Engineer: How does a small helical protein grip a surface where hydrophobic side chains lie among lysines and arginines? That is the problem at this site on the tRNA(fMet)-specific endonuclease VapC from Meiothermus.

The target sequence is MRAVFDTQVYIRALQPNAYPVETALLRLWLDKRRFEVYTSQAQIEEIRRVSRRKIAQTRIGKAKFGALVKLLKSRAVTLTIPAKEIDEVVTADPSDDFILAIALKSKAQLLITDDKHIKPLRKIGHTQILTPAEALQKFGNTRV

The starting 74-residue minibinder is NEEEEEEKKLTLFKLIIMGDIFNEDEEDDEEFEDFDDDDDDEAFKRYLLRLIERNRSKISDSDFELLKKGIKLL

The predicted pose of the binder on its target:
Amino acid sequence: MRAVFDTQVYIRALQPNAYPVETALLRLWLDKRRFEVYTSQAQIEEIRRVSRRKIAQTRIGKAKFGALVKLLKSRAVTLTIPAKEIDEVVTADPSDDFILAIALKSKAQLLITDDKHIKPLRKIGHTQILTPAEALQKFGNTRV
Amino acid sequence: NEEEEEEKKLTLFKLIIMGDIFNEDEEDDEEFEDFDDDDDDEAFKRYLLRLIERNRSKISDSDFELLKKGIKLL
């Protein structure tokens, strides 16, 4: 099943005691192999920007951010998305357009996010938009 | 083979991301630049080796061996 995770899902999963739902979704991806995960260079760069701010303001260590970027580069499909394709995905908040562009270009079946501007869409093209909790409830009890 | 090496690296990344040992960095003075792909692997590898040795007492023998095997493949 082709899926896109919002950047915050990845960042939360680095804190498994505080965010067990997002951590469980990564286990469904990595242990159960339930998802083919898609990302972009823009999302990886966003993770790098977050890492510098989080290291200064939180207790998420450099090792976790480094492992996350390497994991994405090794286990996810990284897309290059032209700016014109991002511009074709117009939302109320332009900063959200690149996540939707990943989902559209990958033909992802799922976009997993808690973002308040994306959640009300419920669906874009063939992509269903679920919260992390909804995704875990729907896919967490599979036999595979 | 390549599949076994990728599984060992996956195990390494899961231990780092989901483990308790890596929640807090004790490195105090070095600015940590973003890791790029292949060009920064040696710096990341050395950093991880230092970190697991500094925290050796918090790490089970079996996890320590898994970490070392994965780090060697970076």

Analyst: The binder's first helix lays Phe13, Ile16, Ile17 and Met18 against the target, an acidic middle stretch meets basic target residues, and the third helix adds Phe44 and Tyr47. All structures and binding effects here are inferred by computation, not observed. Each variant mutates the best binder so far, the template, and is compared with it.

Engineer: What does p.Asp29Glu/p.Asp34Ala do? Loop residue Asp29 has no stable partner, while Asp34, in the second helix, rests against target Arg48 near the like charge of target Glu45.

Analyst: The predicted effect is neutral, so the template stays. Neither new residue holds a contact, and the binder shifts. Relief from repulsion may offset the lost Arg48 contact.

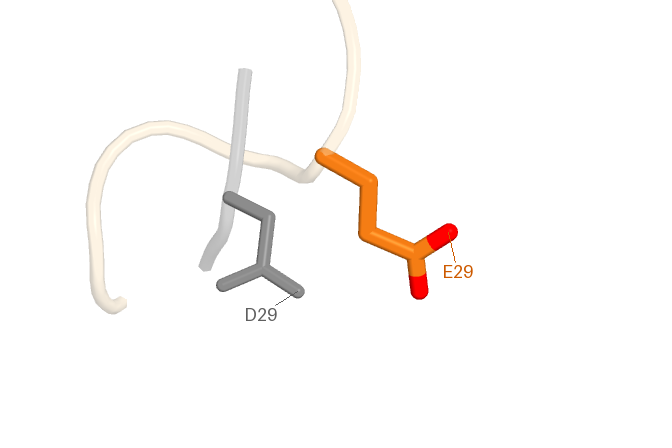
The p.Asp29Glu site, with no target residue near enough to draw; close-ups show old side chains in gray, new ones in orange and target residues in blue. These views use one predicted model apiece and draw its polar contacts as dashes; the description keeps to bonds found in a majority of the models.

Engineer: And p.Phe44Met? That third-helix ring lies against target Gly66 and Lys70.

Analyst: The modelled interface deteriorates sharply, and the mutation is dropped. Methionine keeps only Lys70, and binder Tyr47 loses target Lys62. Glycine leaves the target's helix backbone exposed, and a flat ring probably covers that better than a flexible chain.

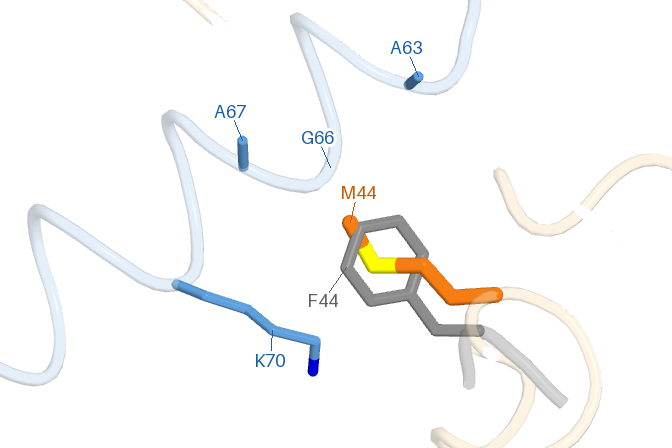
The p.Phe44Met mutation with target Ala63, Gly66, Ala67 and Lys70.

Engineer: In the first loop, Asn23 hydrogen-bonds to target Lys64. What about p.Asn23Asp?

Analyst: The calculation is indifferent, and the template stands. Aspartate forms no salt bridge with Lys64 and only grazes target Arg59 as the binder shifts. A nearby opposite charge does not guarantee a pairing.

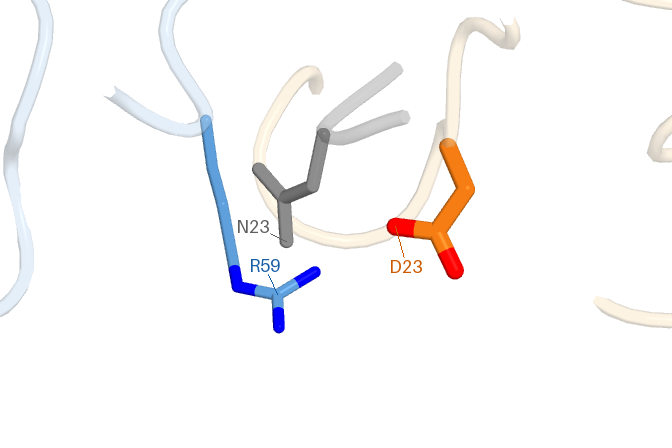
The p.Asn23Asp mutation with target Arg59.

Engineer: What of p.Phe35Ile? This second-helix ring only brushes target Lys62, Gly66 and Val69.

Analyst: The modelled interface is about as good as before, so Phe35 stays. Isoleucine finds no lasting partner and the binder resettles. The ring apparently contributes little in this template.

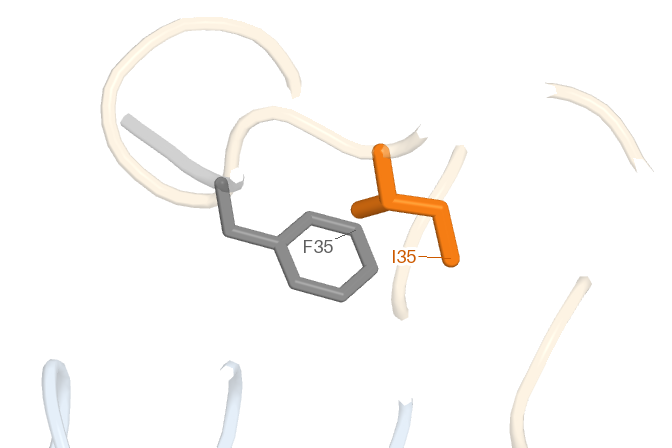
The p.Phe35Ile site, with no target residue near enough to draw.

Engineer: Consider p.Met18Phe/p.Tyr47Phe. Met18 touches target Thr23, Leu26 and Arg27, and Tyr47 touches target Lys62 and Ala63.

Analyst: The pair is favored by the calculation and becomes the template. Phe18 keeps methionine's partners and adds target Pro16 and Leu30, while Phe47 retains tyrosine's. Fuller coverage of a hydrophobic patch is a plausible reason, though the two mutations' shares cannot be separated.

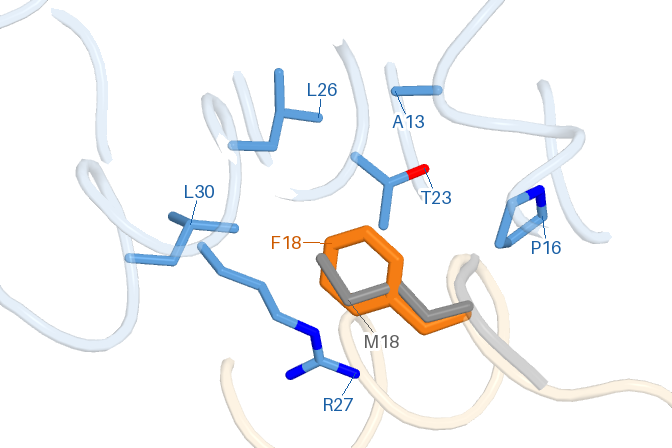
The p.Met18Phe mutation with target Ala13, Pro16, Thr23, Leu26, Arg27 and Leu30.

Engineer: How does p.Glu24Asn/p.Asp41Asn fare? Loop residue Glu24 has a salt bridge and a backbone hydrogen bond with target Arg59, and third-helix Asp41 pairs with target Lys70.

Analyst: The predicted effect is negligible, and neither is kept. Asn24 merely skims the target loop around Arg59, while Asn41 hydrogen-bonds to Lys70. Binder Asp36 gains a salt bridge with target Arg48, so such charge pairs may be replaceable.

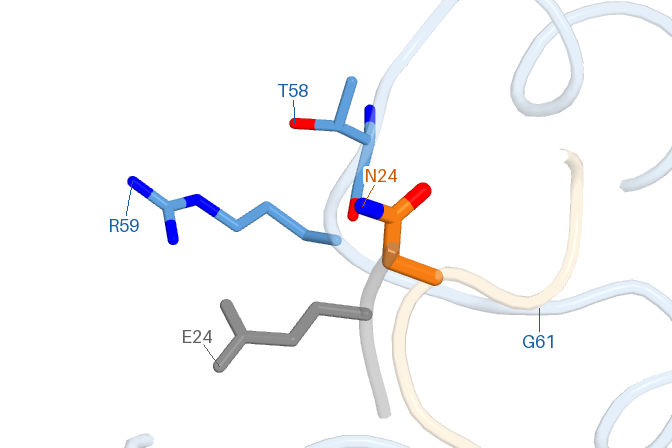
The p.Glu24Asn mutation with target Thr58, Arg59 and Gly61.

Engineer: Arg54, in the binder's third helix, has no steady target contact. Does p.Arg54Lys matter?

Analyst: The calculation has no real preference, leaving the template as it is. Lysine preserves the charge and likewise stays off the target, which probably explains the tolerance.

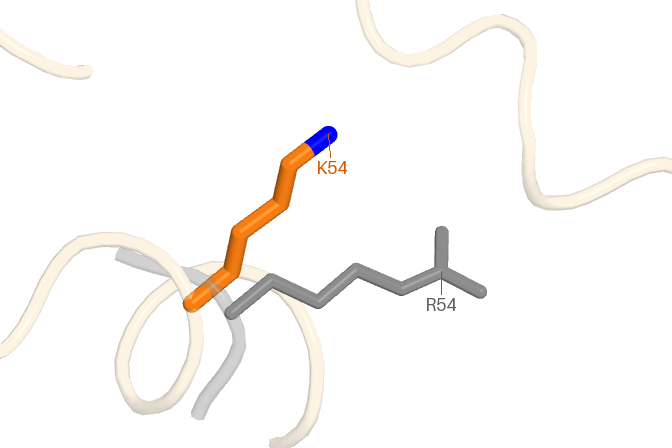
The p.Arg54Lys site, with no target residue near enough to draw.

Engineer: Leu49, on the same helix, also lacks a target partner. What happens with p.Leu49Asn?

Analyst: The modelled interface holds level, and Leu49 is retained. Asparagine makes no contact either. Binder Glu26 and Asp38 lose their target contacts, apparently at little cost.

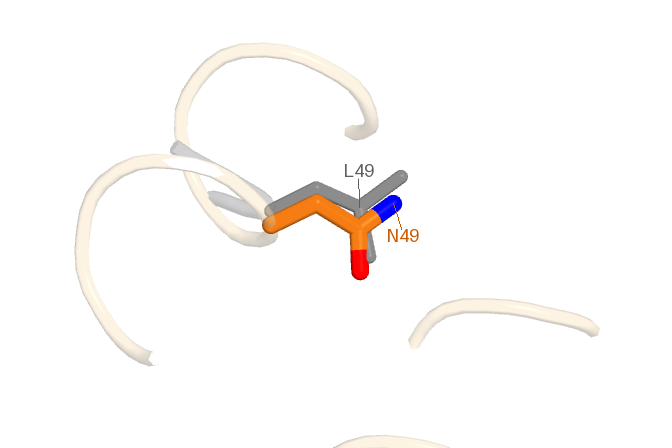
The p.Leu49Asn site, with no target residue near enough to draw.

Engineer: Take p.Leu10His/p.Glu24Ser. First-helix Leu10 leans on target Arg75, and Glu24 still pairs with target Arg59.

Analyst: Here the predicted effect is negative, so both are discarded. His10 reaches target Leu71 and hydrogen-bonds to Arg75, but binder Glu6 and Glu7 lose their bonds to that arginine. Ser24 gives up the salt bridge. Since the earlier variant tolerates losing that bridge, histidine may be displacing better interactions, but its effect is not isolated.

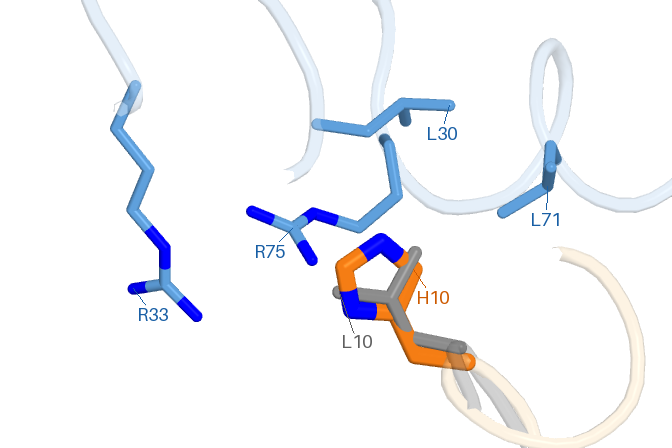
The p.Leu10His mutation with target Leu30, Arg33, Leu71 and Arg75.

Engineer: What about p.Phe18Gln? The ring sits at the end of the first helix, among target Pro16, Thr23, Leu26, Arg27 and Leu30.

Analyst: Glutamine is disfavored by the calculation, and Phe18 remains. Gln18 only grazes Pro16, and binder Lys14 slips off Leu30. As the sole mutation, it suggests that this patch needs nonpolar bulk, which an amide supplies poorly.

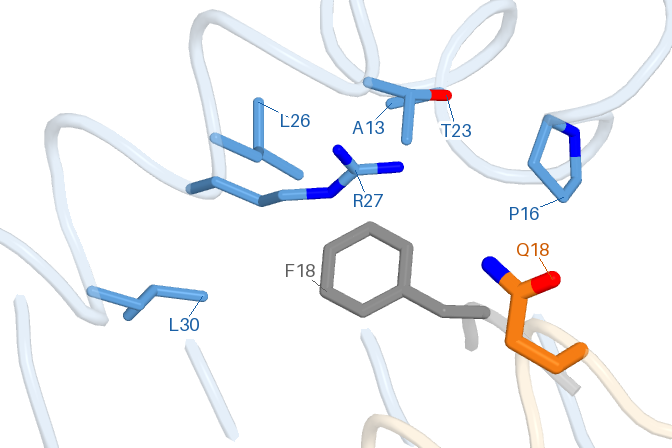
The p.Phe18Gln mutation with target Ala13, Pro16, Thr23, Leu26, Arg27 and Leu30.

Engineer: In the template, second-helix Asp36 forms a salt bridge with target Arg52. What does p.Asp36Ile do?

Analyst: The modelled interface improves, making this the new template. Ile36 nestles against target Arg48, Phe65 and Val69, and its backbone hydrogen-bonds to Arg48. Neighboring binder Asp37 takes over the bridge to Arg52. The likely benefit is that hydrophobic surface gets covered while the arginine keeps a partner.

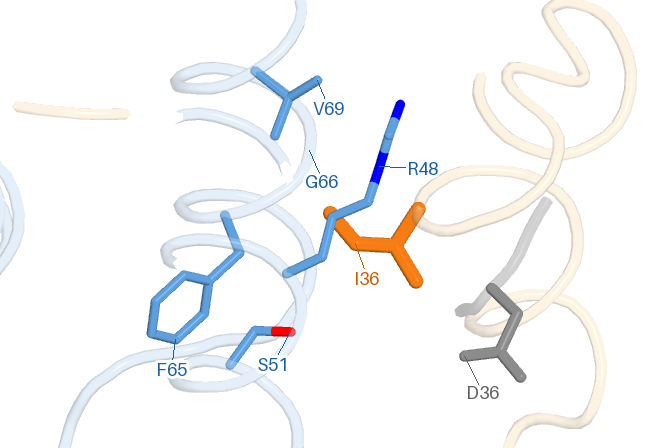
The p.Asp36Ile mutation with target Arg48, Ser51, Phe65, Gly66 and Val69.

Engineer: And p.Asp28Glu/p.Phe32Glu? Loop residue Asp28 lightly touches target Lys62, and second-helix Phe32 lies against target Ser51, Ile55 and Lys62.

Analyst: The calculation disfavors the pair, which is set aside. Neither glutamate holds a contact, binder Phe35 loses target Gly66, and Ile36 loses target Val69. Removing the ring probably loosens this helix, although the loop mutation could contribute.

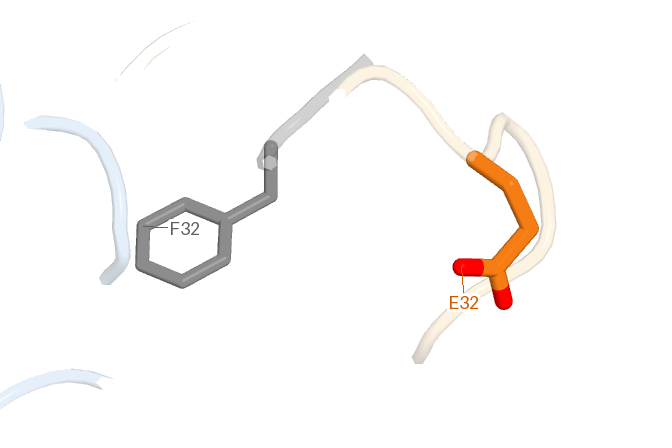
The p.Phe32Glu site, with no target residue near enough to draw.

Engineer: What comes of p.Phe22Tyr/p.Glu24Ser? In the first loop, Phe22 rests on target Lys64, while Glu24 now only brushes target Arg59 and Gly61.

Analyst: The predicted effect is essentially nil, so the template is unchanged. Neither replacement keeps a steady contact, suggesting that these loop side chains carry little of the interface.

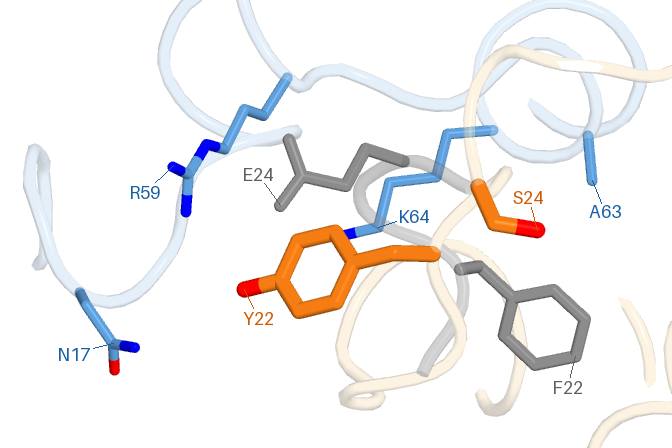
The p.Phe22Tyr/p.Glu24Ser mutations with target Asn17, Arg59, Ala63 and Lys64.

Engineer: How about p.Phe13Leu/p.Phe18Ala? First-helix Phe13 covers target Ala67, Lys70 and Leu71, and Phe18 occupies the patch around target Leu26.

Analyst: The modelled interface deteriorates, and both rings stay. Leu13 keeps the same partners, but Ala18 only skims target Pro16 and Lys64. Emptying that patch would fit the glutamine result, though leucine may also have a cost.

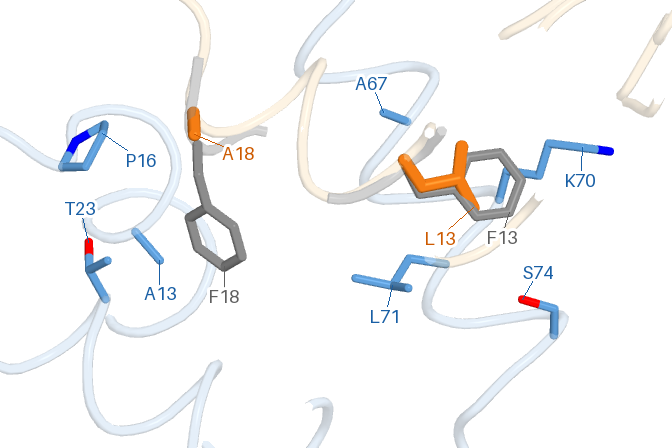
The p.Phe13Leu/p.Phe18Ala mutations with target Ala13, Pro16, Thr23, Ala67, Lys70, Leu71 and Ser74.

Engineer: What of p.Glu7Asp/p.Phe13Val? First-helix Glu7 forms a salt bridge with target Arg33, and Phe13 again spans target Ala67, Lys70 and Leu71.

Analyst: The predicted effect is strongly negative, so neither carries forward. Asp7 has no stable partner, and Val13 keeps Ala67 and Leu71 but loses Lys70. Both side chains probably fall short, and valine also suits helices poorly. The damage cannot be assigned to either alone.

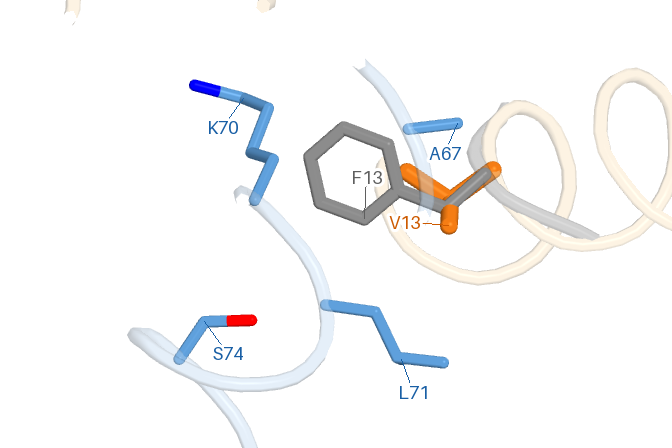
The p.Phe13Val mutation with target Ala67, Lys70, Leu71 and Ser74.

Engineer: And p.Asp20His/p.Glu26Gln? These loop residues have only glancing contacts, with target Asn17 and Lys62 respectively.

Analyst: The calculation finds little difference, and the template stays. His20 still grazes Asn17, while Gln26 has no steady partner. These peripheral charges appear dispensable.

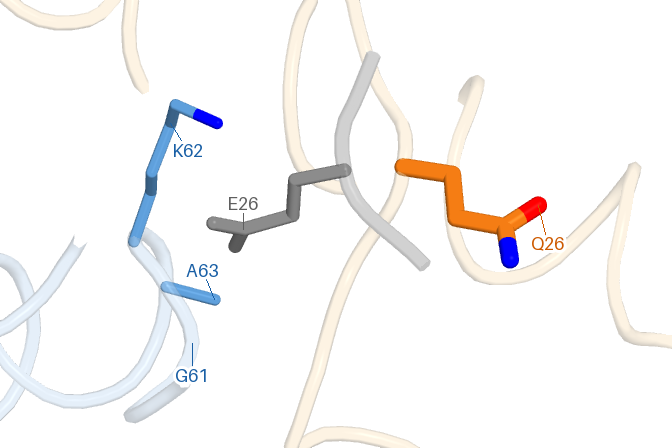
The p.Glu26Gln mutation with target Gly61, Lys62 and Ala63.

Engineer: Which design is best overall?

Analyst: The one carrying p.Met18Phe/p.Asp36Ile/p.Tyr47Phe. It is strongly favored over the start by the calculation, and its interface is predicted with confidence.

Its sequence is NEEEEEEKKLTLFKLIIFGDIFNEDEEDDEEFEDFIDDDDDEAFKRFLLRLIERNRSKISDSDFELLKKGIKLL

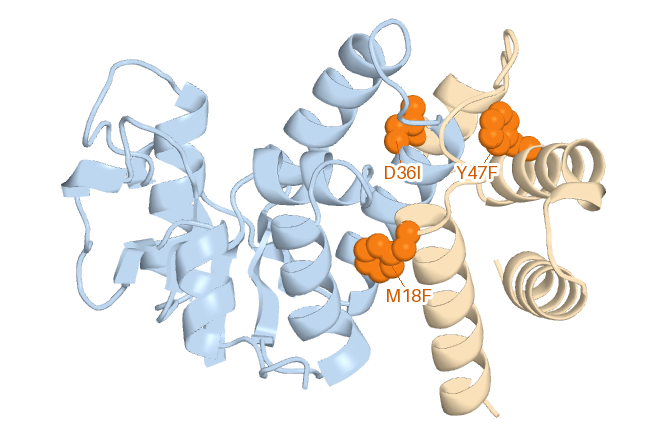
The final complex, with the target in pale blue, the binder in pale orange and side chains that differ from the start as orange spheres.

Engineer: So what does this target want from a binder?

Analyst: The predictions favor hydrophobic coverage, despite the site's positive charge. The clearest cases are binder Phe44 over target Gly66 and Lys70, Phe18 in the patch around target Leu26, and Ile36 against target Phe65 and Val69. Paired mutations also support keeping rings at binder positions 13 and 32, less conclusively. Binder Ile16, Ile17 and Phe47 add nonpolar contacts along the target helix from Lys62 to Leu68, though the isoleucines are never varied.

Around this core, the best model places binder Glu7 against target Arg33, Asp37 against target Arg52 and Asp41 against target Lys70, while swaps in the first loop often matter little. The predictions argue against shrinking the anchoring rings, replacing them with polar or flexible chains, or assuming that an added acid will find a basic partner.